# Shaping a nanobody against a peptidase

The target is a peptidase, possibly a single domain of it. Its binding site spans helix, loop and a little strand, mixing hydrophobic side chains with polar and charged ones.

Target sequence: MIESIQHKGLKLLWEKDNSSKIPATQILKIKMILTLLDSAINVEDMNFPGSGLHPLRGDLAGFWSVKVNGNYRLIFRFENENAFDVDYIDYH

Starting nanobody (VHH): ELQLVESGGGLVQAGGSLTVSCAASGRPISDYSLAWSRQAPGKERELVAGIFPGDLTAYADTVKGRFTISRDNAKNTLYLQMNSLKPEDTAMYYCAAVTPNGPMSLSRLDYWGQGTQVTVSG

This is the structural model for those sequences.
């Protein structure tokens, strides 16, 4: 289950179905990723085709990353069947 | 209960094209997220393409731009169009399904077909 979301636009989308802070071209993909993350029991459940699922290093150590499109990523921590600190970043 | 049967596999020369099909029965495919996976001899099974509710598609990097997943809800059939085929695309191809809120991953896909062989020579 998703237990916490850092990004305000993602939180608005997930909790209120309000997409006003999310680029229109990304809304469907982000909703799909959040739905998968909420149902995940293992981080490997996020390894859908082309996800590029991988752990992050350095300042983001402890996070996992999946592709949204272009350089944009959805990142999260995952423990005990729950996702934490979900965020949406531009990842060059 | 959903049942899946693949067909359309065969031998094709490198650079060629082939479409494989997955006929579903028991339930409408519109109720599922659907995927194609493949397993080459001596290798682990891998997901190559997925289609989610609302027709959002996703592809493994190794097939992106060459493969197209699609479905025809009226015929209850999932398709994989494979273009620019390479010898490394040789594998048994499986269709699979999960409920729309379920994860699209190898361990979490609930329904599987028996596979259809695609062999790419040259």
């Amino acid at each position: 289950m998703i237990e916490s979301i850092q990004h305000k636009g993602l939180k608005l989308l997930w909790e209120k179905d309000n997409s006003s802070k999310i680029p229109a071209t990304q809304i469907l993909k982000i909703k799909m990723i959040l739905t998968l993350l909420d149902s995940a029991i293992n981080v490997e459940d996020m390894n859908f085709p082309g996800s590029g699922l991988h752990p992050l290093r350095g300042d983001l150590a402890g996070f996992w990353s999946v592709k949204v499109n272009g350089n944009y990523r959805l990142i999260f921590r995952f423990e005990n069947e729950n996702a934490f600190d979900v965020d949406y970043i531009d990842y060059h | 209960e959903l049942q899946l049967v693949e067909s359309g596999g065969g031998l094709v020369q490198a650079g060629g094209s082939l479409t494989v099909s997955c006929a579903a029965s028991g339930r409408p495919i519109s109720d599922y997220s659907l995927a194609w996976s493949r397993q080459a001899p001596g290798k682990e099974r891998e997901l190559v393409a997925g289609i989610f509710p609302g027709d959002l598609t996703a592809y493994a990097d190794t097939v992106k731009g060459r493969f197209t997943i699609s479905r025809d809800n009226a015929k209850n059939t999932l398709y994989l169009q494979m273009n620019s085929l390479k010898p490394e695309d040789t594998a048994m191809y499986y269709c699979a399904a999960v409920t729309p809120n379920g994860p699209m991953s190898l361990s979490r896909l609930d329904y599987w077909g028996q596979g259809t062989q695609v062999t790419v020579s040259g």

Numbering runs sequentially along each chain and follows no antibody scheme. All structures and outcomes here are computed, not measured, so real binding may differ.

Initially, the nanobody's CDR2 rests on target M32, L36 and P49 and hydrogen bonds to G50. CDR3 meets target T35, S39, I41, D45 and P49, while the framework reaches target P49 and K67. Each trial modifies the parent, the best design so far, and is compared with it.

## 1. Positions 56 and 105

What happens with L to W at position 56 and S to W at position 105?

Prediction: The design is predicted to bind far worse, and the parent stays. In CDR2, L56 lay against target M32, while S105 in CDR3 met target D45. With both tryptophans, no reliable complex emerges. Crowding is plausible, but either replacement could be responsible.

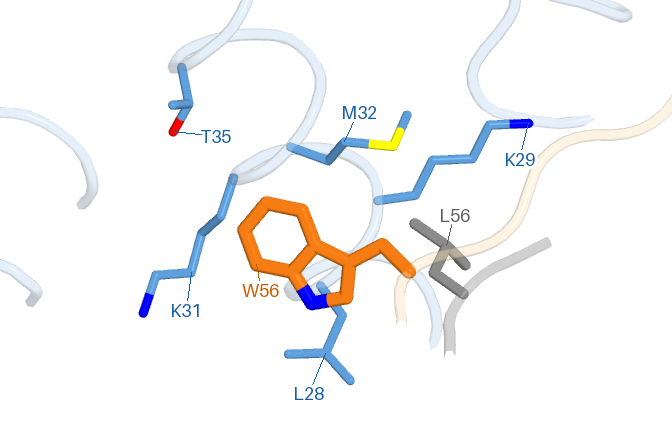
L to W at position 56, with the old side chain gray, the new one orange, and target L28, K29, K31, M32 and T35 blue. Dashes in these pictures mark polar contacts in a single prediction; the discussion ignores those that don't recur across predictions.

## 2. Positions 56 and 58

How do L to I at position 56 and A to S at position 58 fare?

Prediction: Predicted affinity is higher, and this becomes the parent. I56 keeps the contact with target M32 and adds L28. Where A58 simply rested on target P49, the serine hydrogen bonds to that residue's backbone. Either CDR2 replacement, or both, may contribute.

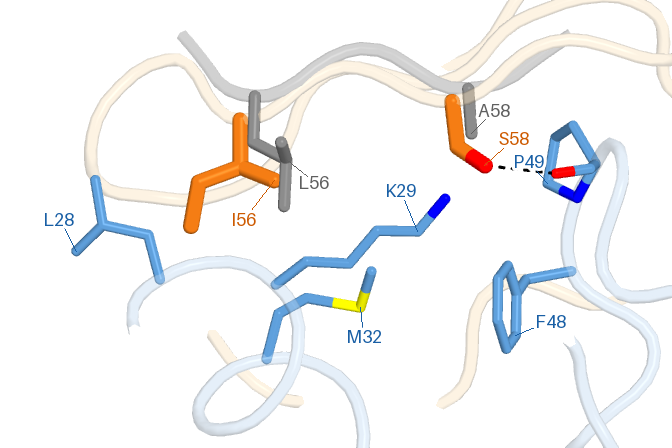
L to I at position 56 and A to S at position 58, with target L28, K29, M32, F48 and P49.

## 3. Position 58

What does S to Y at position 58 do?

Prediction: It comes out behind in the prediction, so serine stays. The tyrosine lies against target M32, F48 and P49 but gives up the hydrogen bond to the P49 backbone. Extra hydrophobic contact apparently does not repay the loss of a small, well-placed hydroxyl.

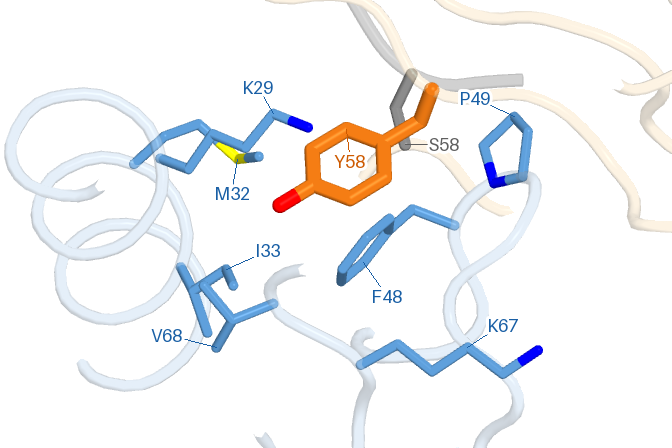
S to Y at position 58, with target residues including M32, F48 and P49.

## 4. Position 103

What about P to S at position 103?

Prediction: Predicted affinity is lower, and proline is retained. This CDR3 residue still contacts target D45 and even gains a hydrogen bond to its backbone, so the contacts do not explain the drop. Proline's rigid ring may help hold the loop in shape.

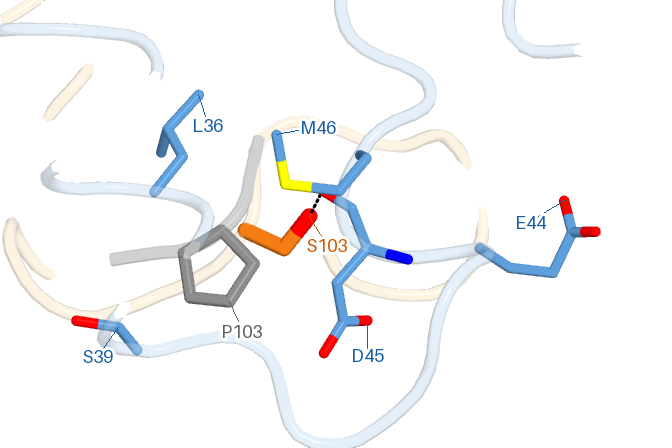
P to S at position 103, with target residues including L36, S39 and D45.

## 5. Positions 58 and 109

What follows from S to D at position 58 and L to F at position 109?

Prediction: The pair falls far behind in the prediction and is dropped. S58 bonded to the backbone of target P49, while L109 in CDR3 had no steady partner. The variant cannot be placed with confidence. Aspartate normally cannot donate a hydrogen bond as serine does, though the phenylalanine could also disturb CDR3.

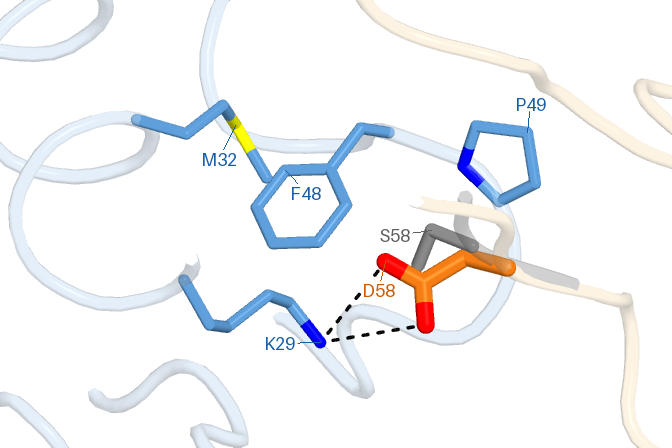
S to D at position 58, with target K29, M32, F48 and P49.

## 6. Positions 103 and 104

How does CDR3 respond to P to G at position 103 and M to L at position 104?

Prediction: This design is predicted to bind worse, leaving the parent in place. P103 sat against target D45 and M104 against target P49. Now the glycine only grazes target L36, and the leucine brushes target N47, F48 and P49. A looser loop, the loss of methionine's reach, or both could account for this.

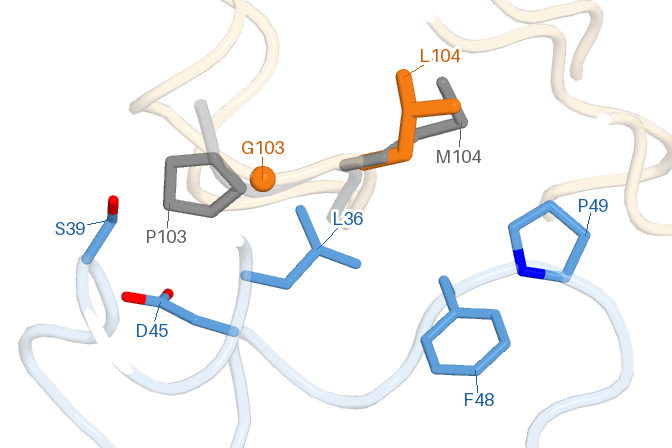
P to G at position 103 and M to L at position 104, with target L36, S39, D45, F48 and P49.

## 7. Position 52

What is the effect of F to S at position 52?

Prediction: Predicted affinity is much lower, so phenylalanine remains. Its ring, in CDR2, covered target M32 and L36, and with serine no dependable binding arrangement appears. A small polar group probably cannot stand in for the ring on this hydrophobic helix face.

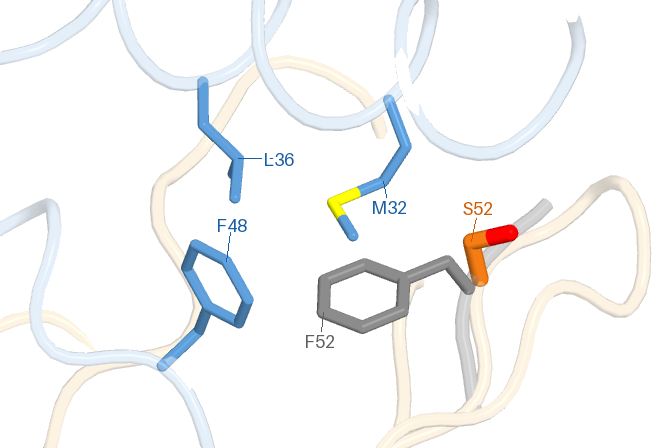
F to S at position 52, with target M32, L36 and F48.

## 8. Positions 54 and 102

What comes of G to L at position 54 and G to R at position 102?

Prediction: The design comes out ahead in the prediction, and both replacements carry forward. Position 54 in CDR2, previously without a steady contact, now brushes target L28. In CDR3, R102 only skims target L36 and S39, as the glycine did, but neighbouring P103 gains contact with target S39. Replacing flexible glycines may steady the loops, although neither replacement can be credited alone.

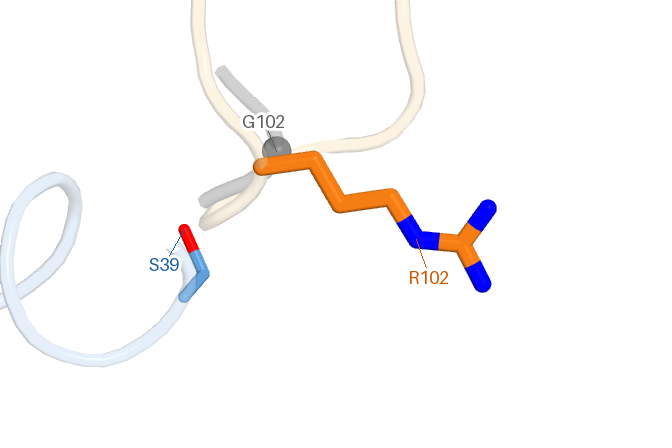
G to R at position 102, with target S39.

## 9. Positions 58 and 108

How do S to F at position 58 and R to H at position 108 compare with the parent?

Prediction: The variant is predicted to bind much worse and is set aside. S58 hydrogen bonded to target P49, while R108 in CDR3 touched target I41 and formed a salt bridge with D45. The new complex is too uncertain to read. Phenylalanine lacks a hydroxyl, and histidine is shorter than arginine and mostly neutral, so both polar links may be lost.

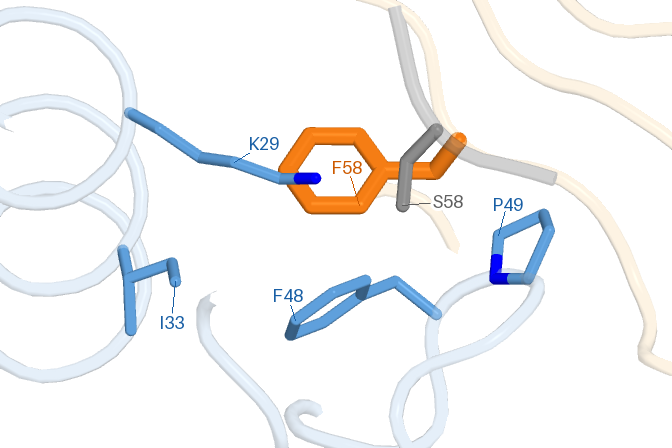
S to F at position 58, with target K29, I33, F48 and P49.

## 10. Positions 56 and 59

What happens with I to L at position 56 and Y to L at position 59?

Prediction: Predicted affinity is about the same, and the parent is kept. L56 adds target K29 to the contacts with L28 and M32. Position 59, also in CDR2, loses its backbone hydrogen bond with target G50 and only grazes P49 and G50. The effects may cancel, or both may be small.

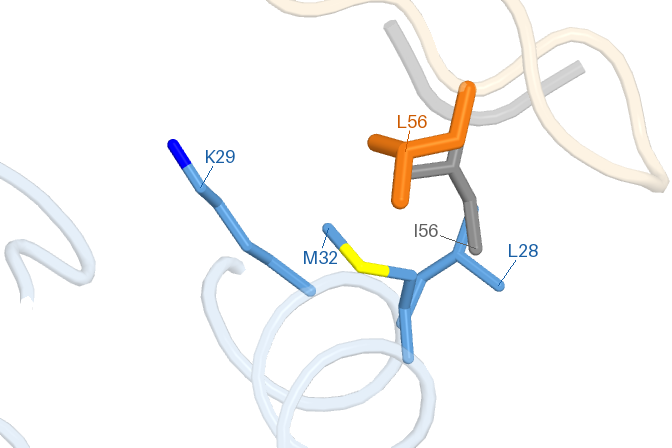
I to L at position 56, with target L28, K29 and M32.

## 11. Positions 59 and 108

What about Y to R at position 59 and R to E at position 108?

Prediction: This pair comes out far behind in the prediction and is discarded. Y59 shared a backbone hydrogen bond with target G50, and R108 paired with target D45. The variant finds no convincing placement. Glutamate would probably repel that aspartate, but its effect is not separated from that of the new arginine.

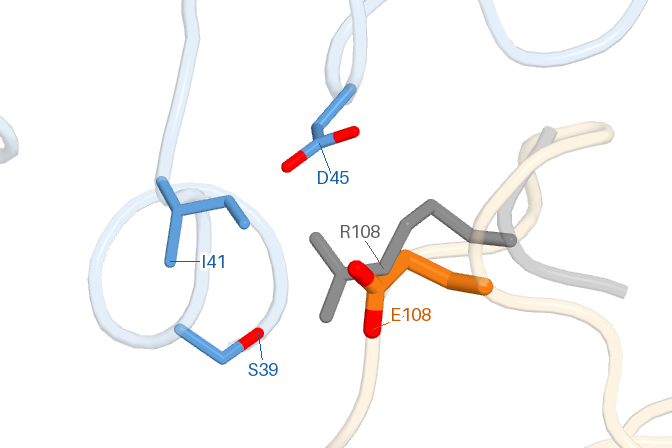
R to E at position 108, with target S39, I41 and D45.

## 12. Position 103

What does P to H at position 103 do?

Prediction: Predicted affinity is far lower, and the parent stands. Proline rested on target S39 and D45. Histidine keeps these contacts, adds target L36 and A40, and hydrogen bonds to both their backbones and to S39. However, binder F52 loses target L36, and binder N101 loses both its contact with target T35 and its hydrogen bond to S39. The larger ring seems to gain its contacts at the expense of the surrounding interface.

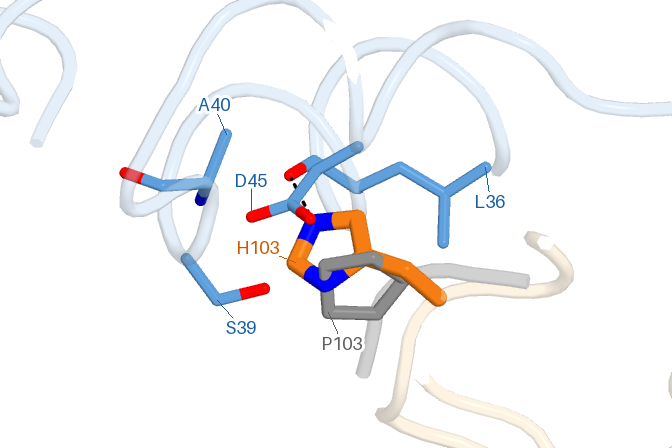
P to H at position 103, with target L36, S39, A40 and D45.

## 13. Positions 33 and 107

How do S to L at position 33 and S to R at position 107 fare?

Prediction: The design is predicted to bind far worse, so both serines stay. S33 in CDR1 had no steady target contact, and S107 in CDR3 only brushed target D45. The variant gives no trustworthy complex, which those sparse contacts do not explain.

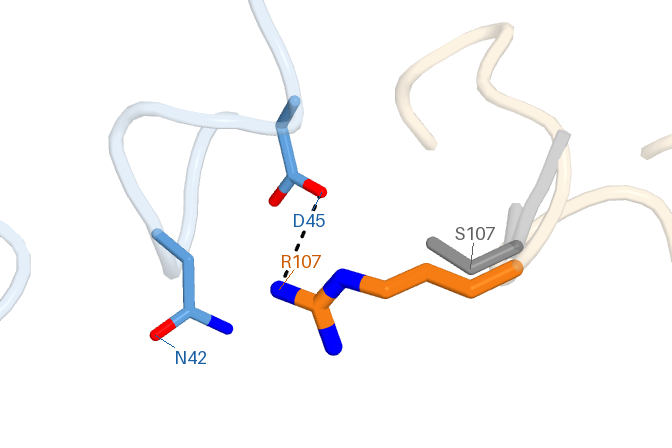
S to R at position 107, with target N42 and D45.

## 14. Position 56

What is the effect of I to V at position 56?

Prediction: The valine design is predicted to bind better and becomes the parent. V56 holds on to target L28 and M32 and adds K29. Binder S58 gains a hydrogen bond to target K29, while binder Y59 loses its backbone bond with target G50. The smaller side chain may let CDR2 settle more favorably against the helix.

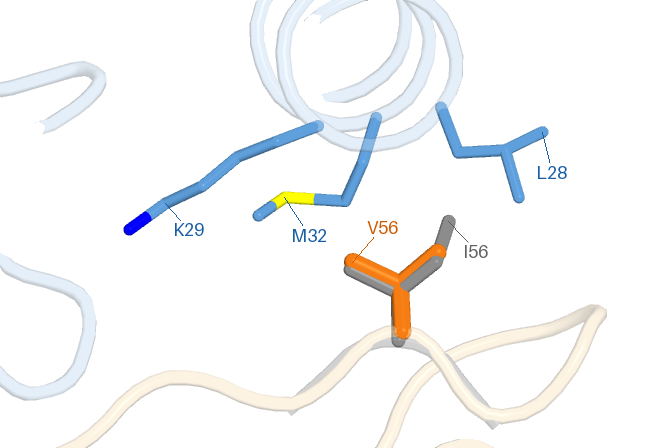
I to V at position 56, with target L28, K29 and M32.

## 15. Positions 102 and 103

What follows from R to Y at position 102 and P to E at position 103?

Prediction: Predicted affinity is much lower, and neither replacement is kept. R102 skimmed target L36 and S39, and P103 lay against target S39 and D45. The variant's position on the target is unresolved. Glutamate removes the proline ring and could repel target D45, though the tyrosine may share the blame.

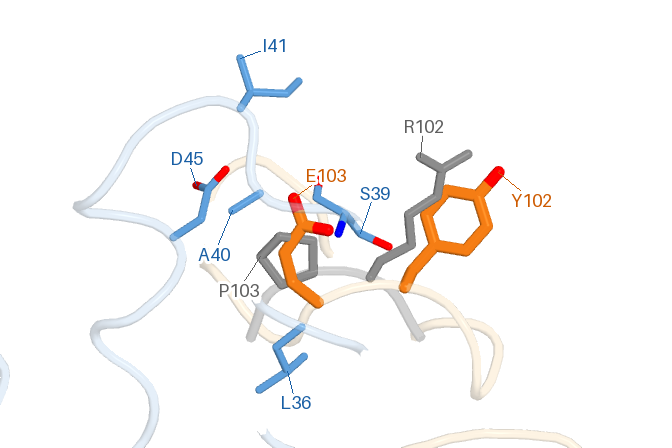
R to Y at position 102 and P to E at position 103, with target L36, S39, A40, I41 and D45.

## 16. Position 103

What comes of P to M at position 103?

Prediction: It lands far behind in the prediction, and proline stays. Where P103 met target S39 and D45, methionine yields no reliable complex. A nonpolar side chain alone seems insufficient, which suggests that proline's compact, rigid shape matters.

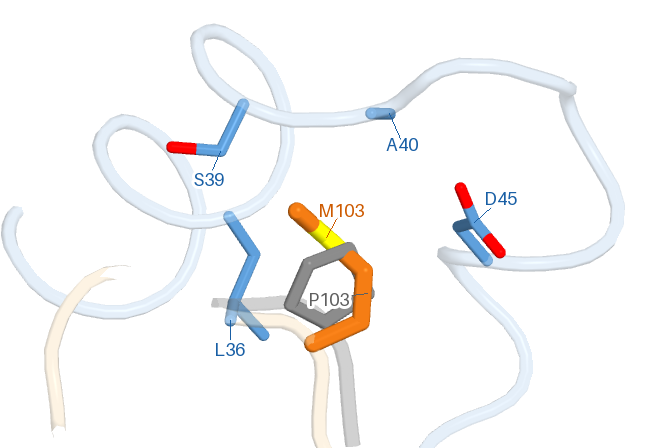
P to M at position 103, with target L36, S39, A40 and D45.

## Which design leads overall?

The design from trial 14 is predicted to bind far better than the start, with a confidently modelled interface. It carries G to L at position 54, L to V at position 56, A to S at position 58 and G to R at position 102.

Final sequence: ELQLVESGGGLVQAGGSLTVSCAASGRPISDYSLAWSRQAPGKERELVAGIFPLDVTSYADTVKGRFTISRDNAKNTLYLQMNSLKPEDTAMYYCAAVTPNRPMSLSRLDYWGQGTQVTVSG

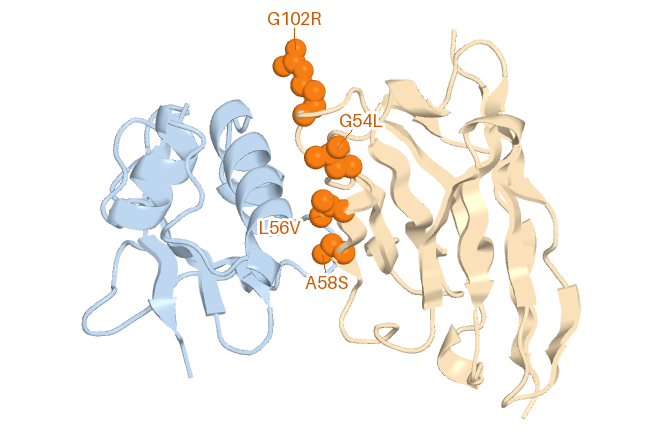
The whole final complex, with the target pale blue, the binder pale orange and side chains that differ from the start as orange spheres.

## What does this target want from a binder?

In CDR2, the predictions favor hydrophobic cover for the target helix: aromatic F52 over target M32 and L36, and compact V56 against target L28, K29 and M32. Position 58 appears to suit a small hydroxyl side chain that bonds to target K29 and the P49 backbone.

In CDR3, they favor proline at 103, against target S39 and D45. The leading model also retains binder N101 on target T35 and S39, binder M104 and framework L47 on target P49, and binder S105 on target D45. Salt bridges join binder R108 to target D45 and binder D61 to target K67. Binder L54 and R102 are favored as a pair, despite little direct contact.

The predictions argue against replacing P103, putting a small polar residue at 52 or placing an aromatic ring at 58. Less certainly, since the evidence comes from paired replacements, they discourage removing the positive charge at 108 or adding bulk at 33, 56, 105 and 107. Extra contacts are no guarantee of higher predicted affinity, especially when they displace existing ones.